User: A loop phenylalanine stands out at the site where this antibody Fv meets its target, ferrous iron transport protein A from Clostridium.

Target: MGGIPLTFLNIGEKGIVEIIEGSDTITKRLYEMGINKGSNIEIVKNDFGPLIVSLTGSRIAISKGLAQKILINKR

Starting Fv: VH: QVQLQESGPGLVKPSETLSLTCTVSGGLINGDSYSWIRQPPGKGLEWIGYIFVNGNTNYNPSLKSRVTISVDTAKNQFSLNLNSVTAADTAVYYCARYEFLYDERTGEDLETEVWGQGTPVTVSS VL: DIVMTQSPLSLPVTPGEPASMSCRSSQSLLEGDDTYTLDWYLQKPGQSPQLLIYLASKRASGVSDRFSGSGSGTNFTLKISRVEAEDVGVYYCMQTVQTYPTFGPGTKVDIK

Computed backbone of the complex, before any changes:
Amino acid sequence: MGGIPLTFLNIGEKGIVEIIEGSDTITKRLYEMGINKGSNIEIVKNDFGPLIVSLTGSRIAISKGLAQKILINKR
Amino acid sequence: QVQLQESGPGLVKPSETLSLTCTVSGGLINGDSYSWIRQPPGKGLEWIGYIFVNGNTNYNPSLKSRVTISVDTAKNQFSLNLNSVTAADTAVYYCARYEFLYDERTGEDLETEVWGQGTPVTVSS
Amino acid sequence: DIVMTQSPLSLPVTPGEPASMSCRSSQSLLEGDDTYTLDWYLQKPGQSPQLLIYLASKRASGVSDRFSGSGSGTNFTLKISRVEAEDVGVYYCMQTVQTYPTFGPGTKVDIK
Repeated sequence: MGGIPLTFLNIGEKGIVEIIEGSDTITKRLYEMGINKGSNIEIVKNDFGPLIVSLTGSRIAISKGLAQKILINKR
Repeated sequence: QVQLQESGPGLVKPSETLSLTCTVSGGLINGDSYSWIRQPPGKGLEWIGYIFVNGNTNYNPSLKSRVTISVDTAKNQFSLNLNSVTAADTAVYYCARYEFLYDERTGEDLETEVWGQGTPVTVSS
Repeated sequence: DIVMTQSPLSLPVTPGEPASMSCRSSQSLLEGDDTYTLDWYLQKPGQSPQLLIYLASKRASGVSDRFSGSGSGTNFTLKISRVEAEDVGVYYCMQTVQTYPTFGPGTKVDIK
């Protein structure tokens, strides 16, 4: 039970990154965006277009294809 | 390659319900958003609403009381119902699919968007 | 609700020369620290709309690098570095900050 994809969370829901699925390329891309195991993420927008999340006070846009690779424990 | 095709009646009487279907081919309906947009003759684009495959919807507030968008994954289709139509609802109706993808090979985000060809609907007695 | 306006409403252009058009919103389209959810569409005569630019400045798949988007806050610009005859049509900006997208009125681009 490695968590659920980040794309499953609704606006205002929060989680902690447990696993990043995929290649070293994906892990490096997410690290450059400030996302790794243990990161706290809040959903700001999950509707039309990219997923918008809040990370330690910064808000970023992330493609849903990439966000599906982020498995989180919902809090 | 994913393709979308609108179908439904081209003529609807006032006060009746406009029902349109968008058939998806070349791929399955997935977790991305599926939309209906309309364009009255000689005018601009108006977003009607969208649905995710999980059933969540968002509608244009000016139409919200009259509109329902639904998805049928078994038929690979999504649909529009617009109740109580008037002449103001005469337009070309488009369905569209919008995706944000990540291409691991290039390390780039890929945006893809596919529109149907549009289907004209006239509301007239 | 966010009101979208575009200028000019009609833009005559000459092939080979640059062109520019503006989109303005009644309130900020900021949804991240530096993310503006403003898209640009082109509808060529007799065709369905096609996405050109998303997130204010990112080109959609298959879109020529002659197109570039810029702007922040409430003011956004679409530029064509070198106009071609195939660029004629109506250009719409669209905001996605609210729970449903809304379009601007469009800029009609025609060859002089």

How do they fit together?

Advisor: That phenylalanine, target F48, lies between the heavy chain (HC) and light chain (LC), while HC CDR3 reaches the target's helices. All structures and binding outcomes here are computed, not measured. Numbering runs sequentially along each chain, and residues without HC or LC belong to the target. Each trial alters the best design so far, the template.

User: LC T37 in CDR1 grazes K45, and LC T99 in CDR3 grazes D47. Does LC T37Y + LC T99S sacrifice predicted binding strength?

Advisor: No, predicted strength improves greatly, and this becomes the template. LC Y37 lies against K45 and I52 and hydrogen-bonds to the P50 backbone, although LC E31 loses its salt bridge to K45. LC S99 stays peripheral. The tyrosine's longer reach is a likely reason, but the swaps are not tested separately.

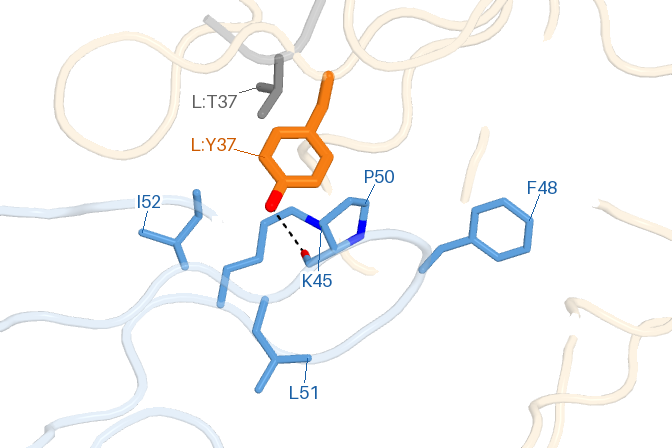
LC T37Y, with the old side chain gray, the new one orange, and target residues including K45, P50 and I52 blue. The close-ups each come from a single predicted structure, whose polar contacts are dashed; the text goes by what most predictions agree on, which may be fewer bonds.

User: HC Y50 in CDR2 contacts D47 and F48 and hydrogen-bonds to the F48 backbone. LC G32 in CDR1 skims I52 and R59. Following HC Y50N + LC G32S, how does binding compare with the template's?

Advisor: It is predicted to be worse, so the template stays. HC N50 hardly reaches F48. LC S32 hydrogen-bonds to the A61 backbone, but neighbouring LC D33 loses its hold on R59. The new bond probably cannot repay those losses.

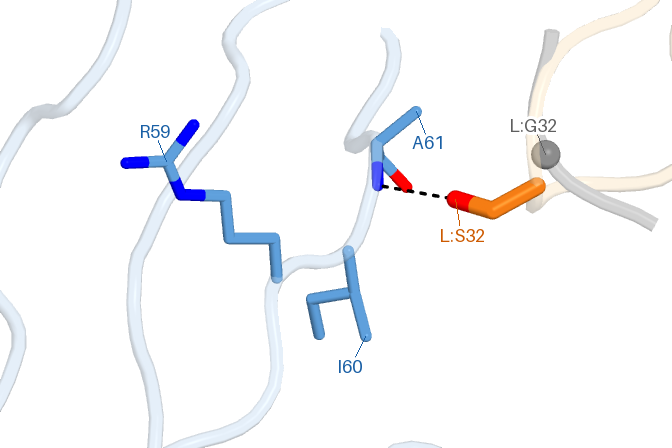
LC G32S near R59 and A61, with the old binder overlaid on the new pose.

User: In HC CDR3, HC Y98 brushes G49, while HC E104 touches I26 and hydrogen-bonds to S23. LC P101 in CDR3 meets F48. Does HC Y98R + HC E104D + LC P101L bring stronger binding?

Advisor: Yes, stronger binding is predicted, and all three swaps enter the template. HC R98, LC L101 and HC S33 all rest against F48. HC D104 keeps I26 but loses the S23 bond. Fuller enclosure of the F48 ring may outweigh that loss, since both leucine and arginine can lie well against aromatics.

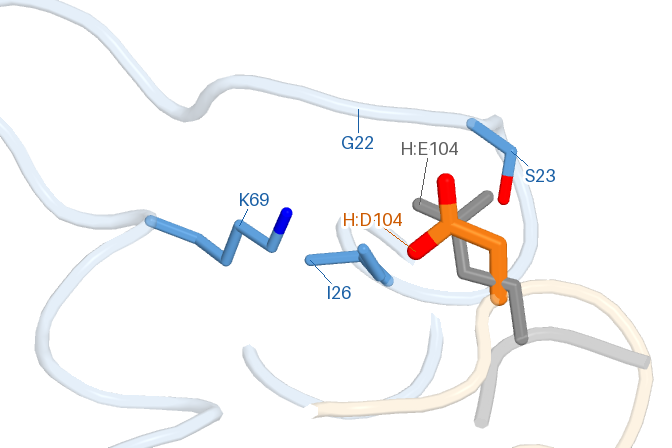
HC E104D beside S23 and I26.

User: HC Y50 holds F48, HC Y102 in CDR3 covers I26, G65 and L66, and LC L55 in CDR2 touches P50. Does HC Y50F + HC Y102D + LC L55I sacrifice strength?

Advisor: No, predicted strength is about preserved, and the template is unchanged. HC F50 contacts D47 and F48 without the hydrogen bond, and LC I55 still meets P50. HC D102 trades nonpolar contacts for a salt bridge with K69. Each swap may be tolerated, or gains and losses may cancel.

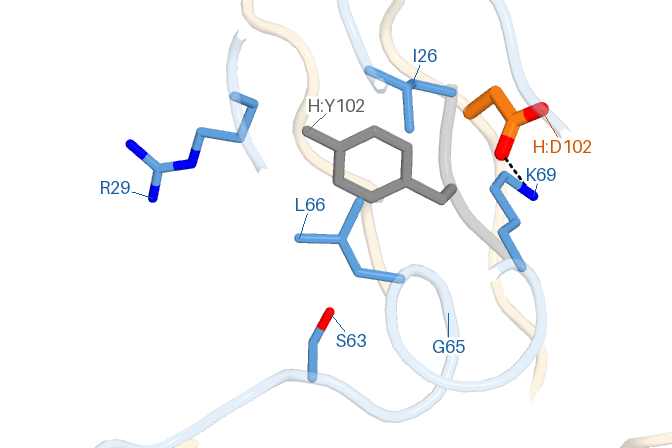
HC Y102D among I26, G65, L66 and K69.

User: HC D104 touches I26, and HC D109, also in CDR3, hydrogen-bonds to S63. Following HC D104E + HC D109P, how does the binder compare?

Advisor: It is predicted to bind better and becomes the template. The restored HC E104 regains the S23 bond, HC P109 sits against P50 and S63, and HC F100 gains contact with F48 and G49. Glutamate's extra length and proline's stiffening of the loop could both contribute.

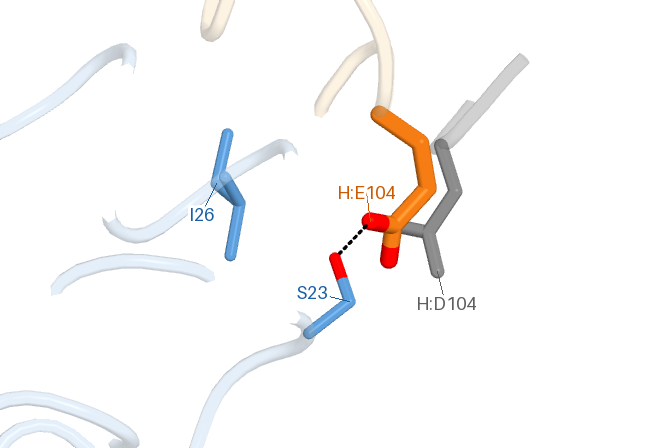
HC D104E near S23 and I26, with the old binder overlaid on the new pose.

User: LC D33 in CDR1 pairs backbone to backbone with R59, LC G32 skims I52 and R59, and HC Y50 holds F48. Does HC Y50N + LC G32D + LC D33E strengthen binding?

Advisor: No, predicted binding weakens sharply, and the swaps are dropped. HC N50 again scarcely meets F48, LC D32 only grazes A61, and LC E33 finds no lasting partner. HC CDR3 also loses backbone bonds to S63 and G65. Removing an aromatic wall from F48 while undoing the R59 pairing probably loosens the whole fit.

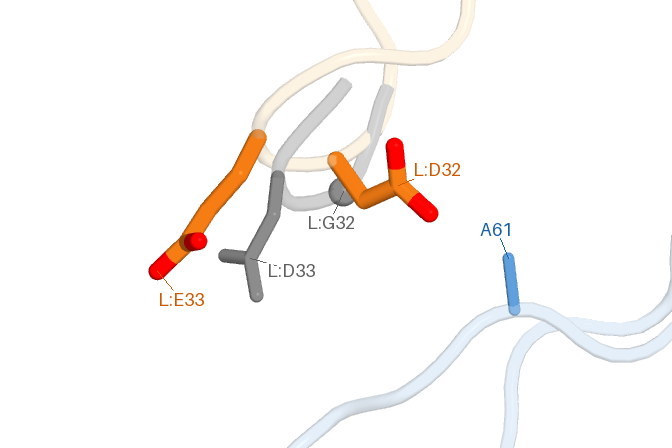
LC G32D + LC D33E near A61, with the old binder overlaid on the new pose.

User: HC F52 in CDR2 contacts D47 and K64, LC S99 brushes D47, and LC L101 meets F48. Does HC F52K + LC S99D + LC L101F cost binding strength?

Advisor: Yes, the predicted cost is large, so the template stands. HC K52 hydrogen-bonds to N46 but brings a positive charge close to K64. LC D99 stays at the fringe of D47, another like charge, and LC F101 keeps contact with F48. Repulsion is a plausible cause, though the bulkier ring could also matter.

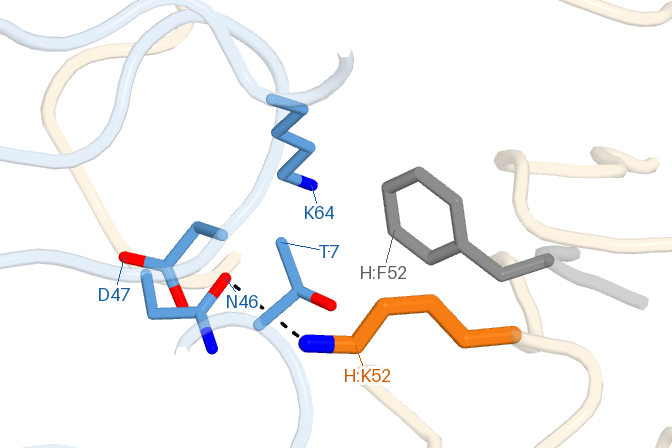
HC F52K near N46, D47 and K64.

User: HC Y102 lies against I26, G65, L66 and K69, and HC G107 in the same loop skims I26, R29 and L66. Following HC Y102H + HC G107E, how does binding compare?

Advisor: It is computed to be worse, and neither swap is kept. HC H102 retains its neighbours except K69, and HC E107 touches T25. HC F100, however, loses F48, G49 and its bond to G65. Replacing a flexible glycine or shrinking the ring may change how the loop sits.

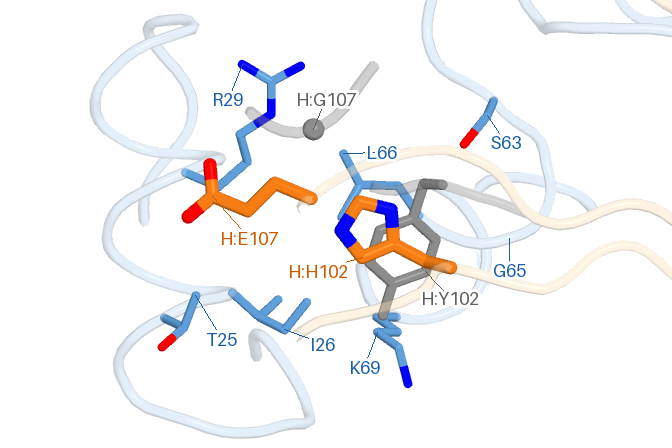
HC Y102H + HC G107E with T25, I26, L66 and K69.

User: HC S33 in CDR1 touches F48, and LC L55 touches P50. Does HC S33T + LC L55M bring stronger binding?

Advisor: No, modelled binding is far weaker, and the template remains. HC T33 still meets F48, but LC M55 has no stable contact. The pose shifts, with HC CDR2 picking up F8 and N10 while HC CDR3 loses its bonds to S63 and G65. Added bulk beside F48 or lost support at P50 could explain the movement.

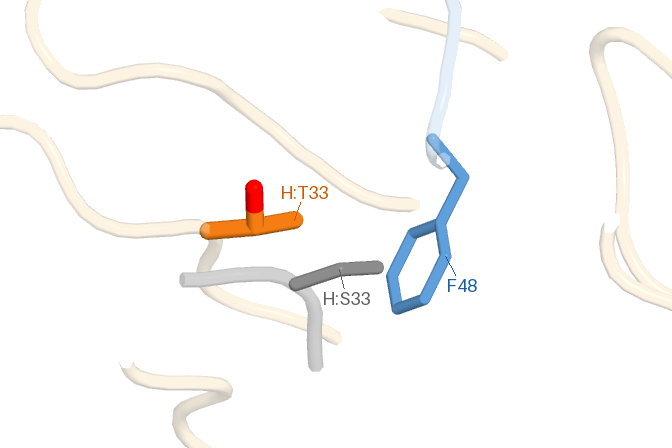
HC S33T beside F48.

User: HC P109 rests on P50 and S63. LC Y37 contacts K45, P50 and I52 and bonds to the P50 backbone. Does HC P109V + LC Y37T sacrifice strength?

Advisor: Yes, much predicted strength is lost, so both swaps are discarded. HC V109 contacts L66 instead, and LC T37 keeps only P50, without the hydrogen bond. HC F100 also loses F48 and G49. Proline and tyrosine probably brace the target loop around P50 in a way these branched residues cannot.

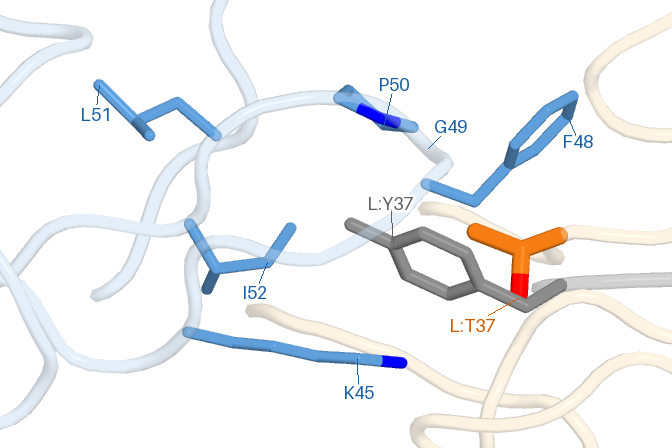
LC Y37T near K45, P50 and I52.

User: HC S33 borders F48, and the backbone of HC L101 in CDR3 hydrogen-bonds to S63. Following HC S33K + HC L101Y, how does the binder compare?

Advisor: It is predicted to bind far worse, leaving the template in place. No reliable arrangement of the complex emerges, so contacts cannot explain the result. One guess is that lysine is too large for the space beside F48.

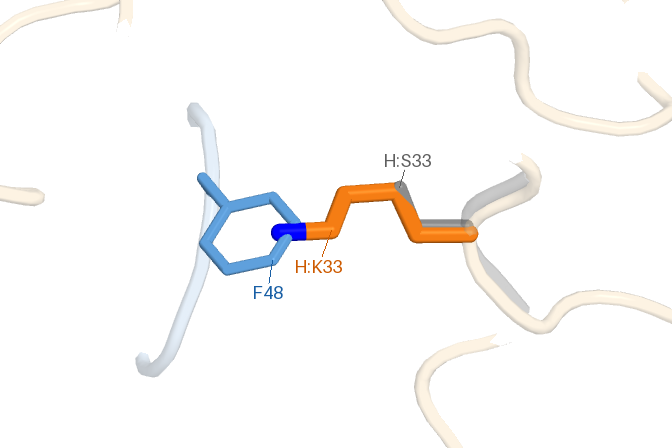
HC S33K near F48, with the variant overlaid on the template's pose.

User: HC D103 in CDR3 grazes I26, and the backbone of LC V97 in CDR3 hydrogen-bonds to K45. Does HC D103E + LC V97I strengthen binding?

Advisor: No, predicted binding roughly matches the template, which is retained. HC E103 remains marginal. LC I97 only brushes K45 and D47, without the bond, while LC E31 gains contact with V44. These conservative swaps seem to leave the core undisturbed.

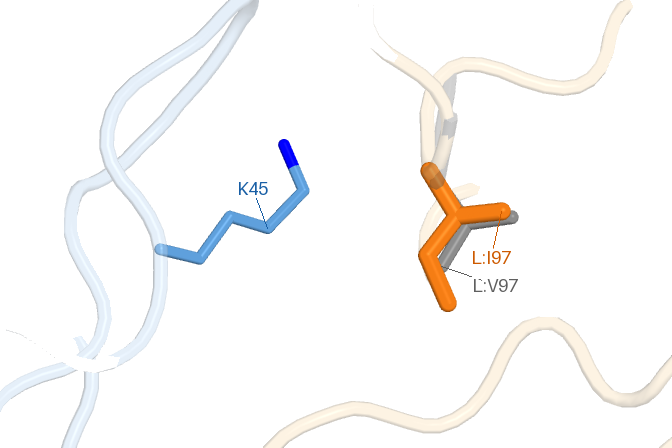
LC V97I beside K45.

User: HC F52 contacts D47 and K64, LC L55 meets P50, and LC L101 meets F48. Does HC F52A + LC L55N + LC L101W give up binding strength?

Advisor: Yes, predicted strength falls steeply, and the template stays. The placement is too uncertain to read contacts from. Stripping nonpolar surface from two positions while crowding F48 with tryptophan could be responsible.

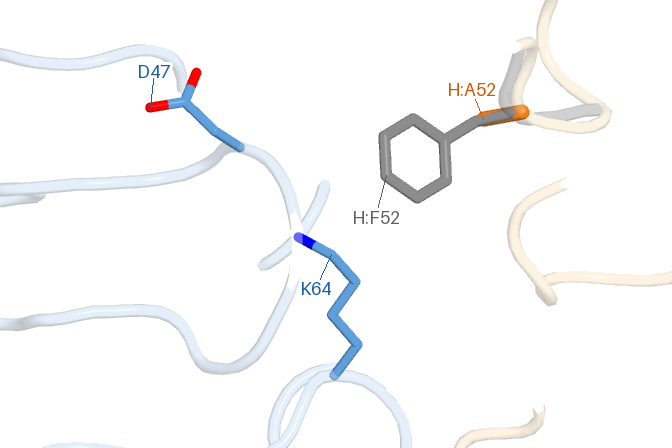
HC F52A near D47 and K64, with the variant overlaid on the template's pose.

User: LC Y37 spans K45, P50 and I52, while LC S99 lightly touches D47. Following LC Y37Q + LC S99N, how does binding compare?

Advisor: It is expected to be worse, so neither swap carries forward. LC Q37 hydrogen-bonds to K45 but gives up P50 and I52, and LC N99 remains peripheral. A polar tip apparently cannot replace tyrosine's combination of ring and hydroxyl.

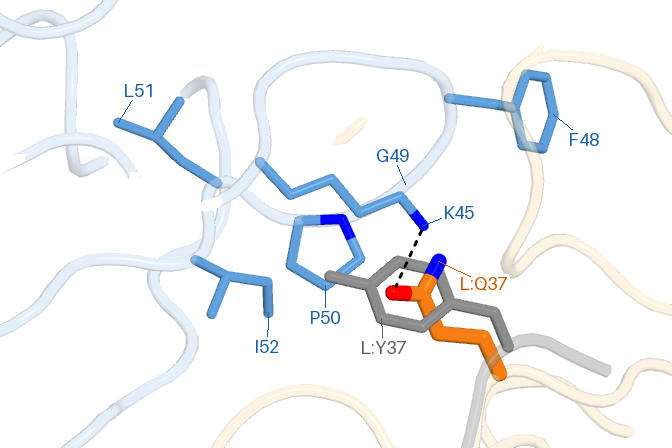
LC Y37Q with K45, P50 and I52.

User: HC F100 in CDR3 lies against F48, G49 and K64 and shares a backbone bond with G65. LC T96 in CDR3 touches F48 and bonds through its backbone to K45. Does HC F100L + LC T96E bring stronger binding?

Advisor: No, predicted binding weakens greatly, and the template holds. There is no trustworthy structure to show why. Losing an aromatic ring and placing a charge beside nonpolar F48 are both plausible causes.

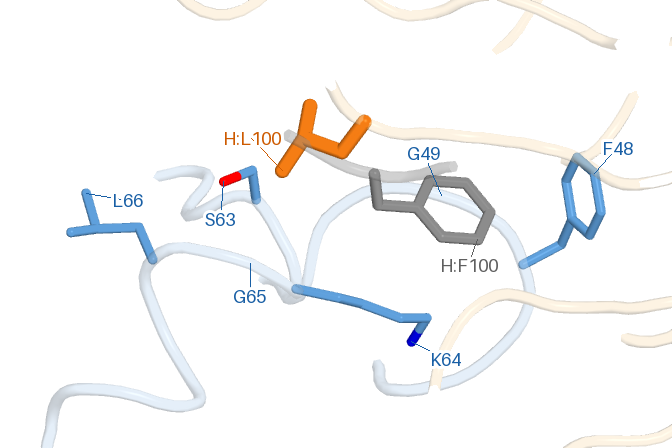
HC F100L near F48, G49, K64 and G65, with the variant overlaid on the template's pose.

User: Which design comes out best?

Advisor: The template from the fifth trial, predicted to bind far better than the start. It carries HC Y98R + HC D109P + LC T37Y + LC T99S + LC P101L, with HC E104 back as it began.

Final Fv: VH: QVQLQESGPGLVKPSETLSLTCTVSGGLINGDSYSWIRQPPGKGLEWIGYIFVNGNTNYNPSLKSRVTISVDTAKNQFSLNLNSVTAADTAVYYCARREFLYDERTGEPLETEVWGQGTPVTVSS VL: DIVMTQSPLSLPVTPGEPASMSCRSSQSLLEGDDTYYLDWYLQKPGQSPQLLIYLASKRASGVSDRFSGSGSGTNFTLKISRVEAEDVGVYYCMQTVQSYLTFGPGTKVDIK

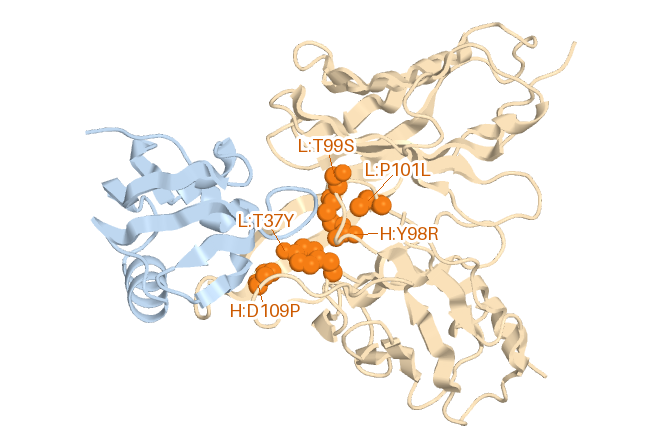
The final complex, with the target pale blue, the binder pale orange, and side chains that differ from the start as orange spheres.

User: What does this target want from a binder?

Advisor: The predictions favor a snug enclosure for F48: aromatic rings at HC 50 and HC 100, a small serine at HC 33, and HC R98, LC T96 and LC L101 alongside. Around P50 they favor tyrosine at LC 37, proline at HC 109, and leucine or isoleucine at LC 55. HC F52 covers D47 and K64, and backbone bonds to R59, S63 and G65 appear to steady the pose. HC 103, HC 104 and LC 97 look more forgiving of similar side chains.

Because the swaps come in groups, these preferences are inferences. The predictions argue against asparagine at HC 50, further bulk or new charges around the enclosed F48, a positive charge beside K64, and swaps that unseat the backbones of HC CDR3 or LC CDR1.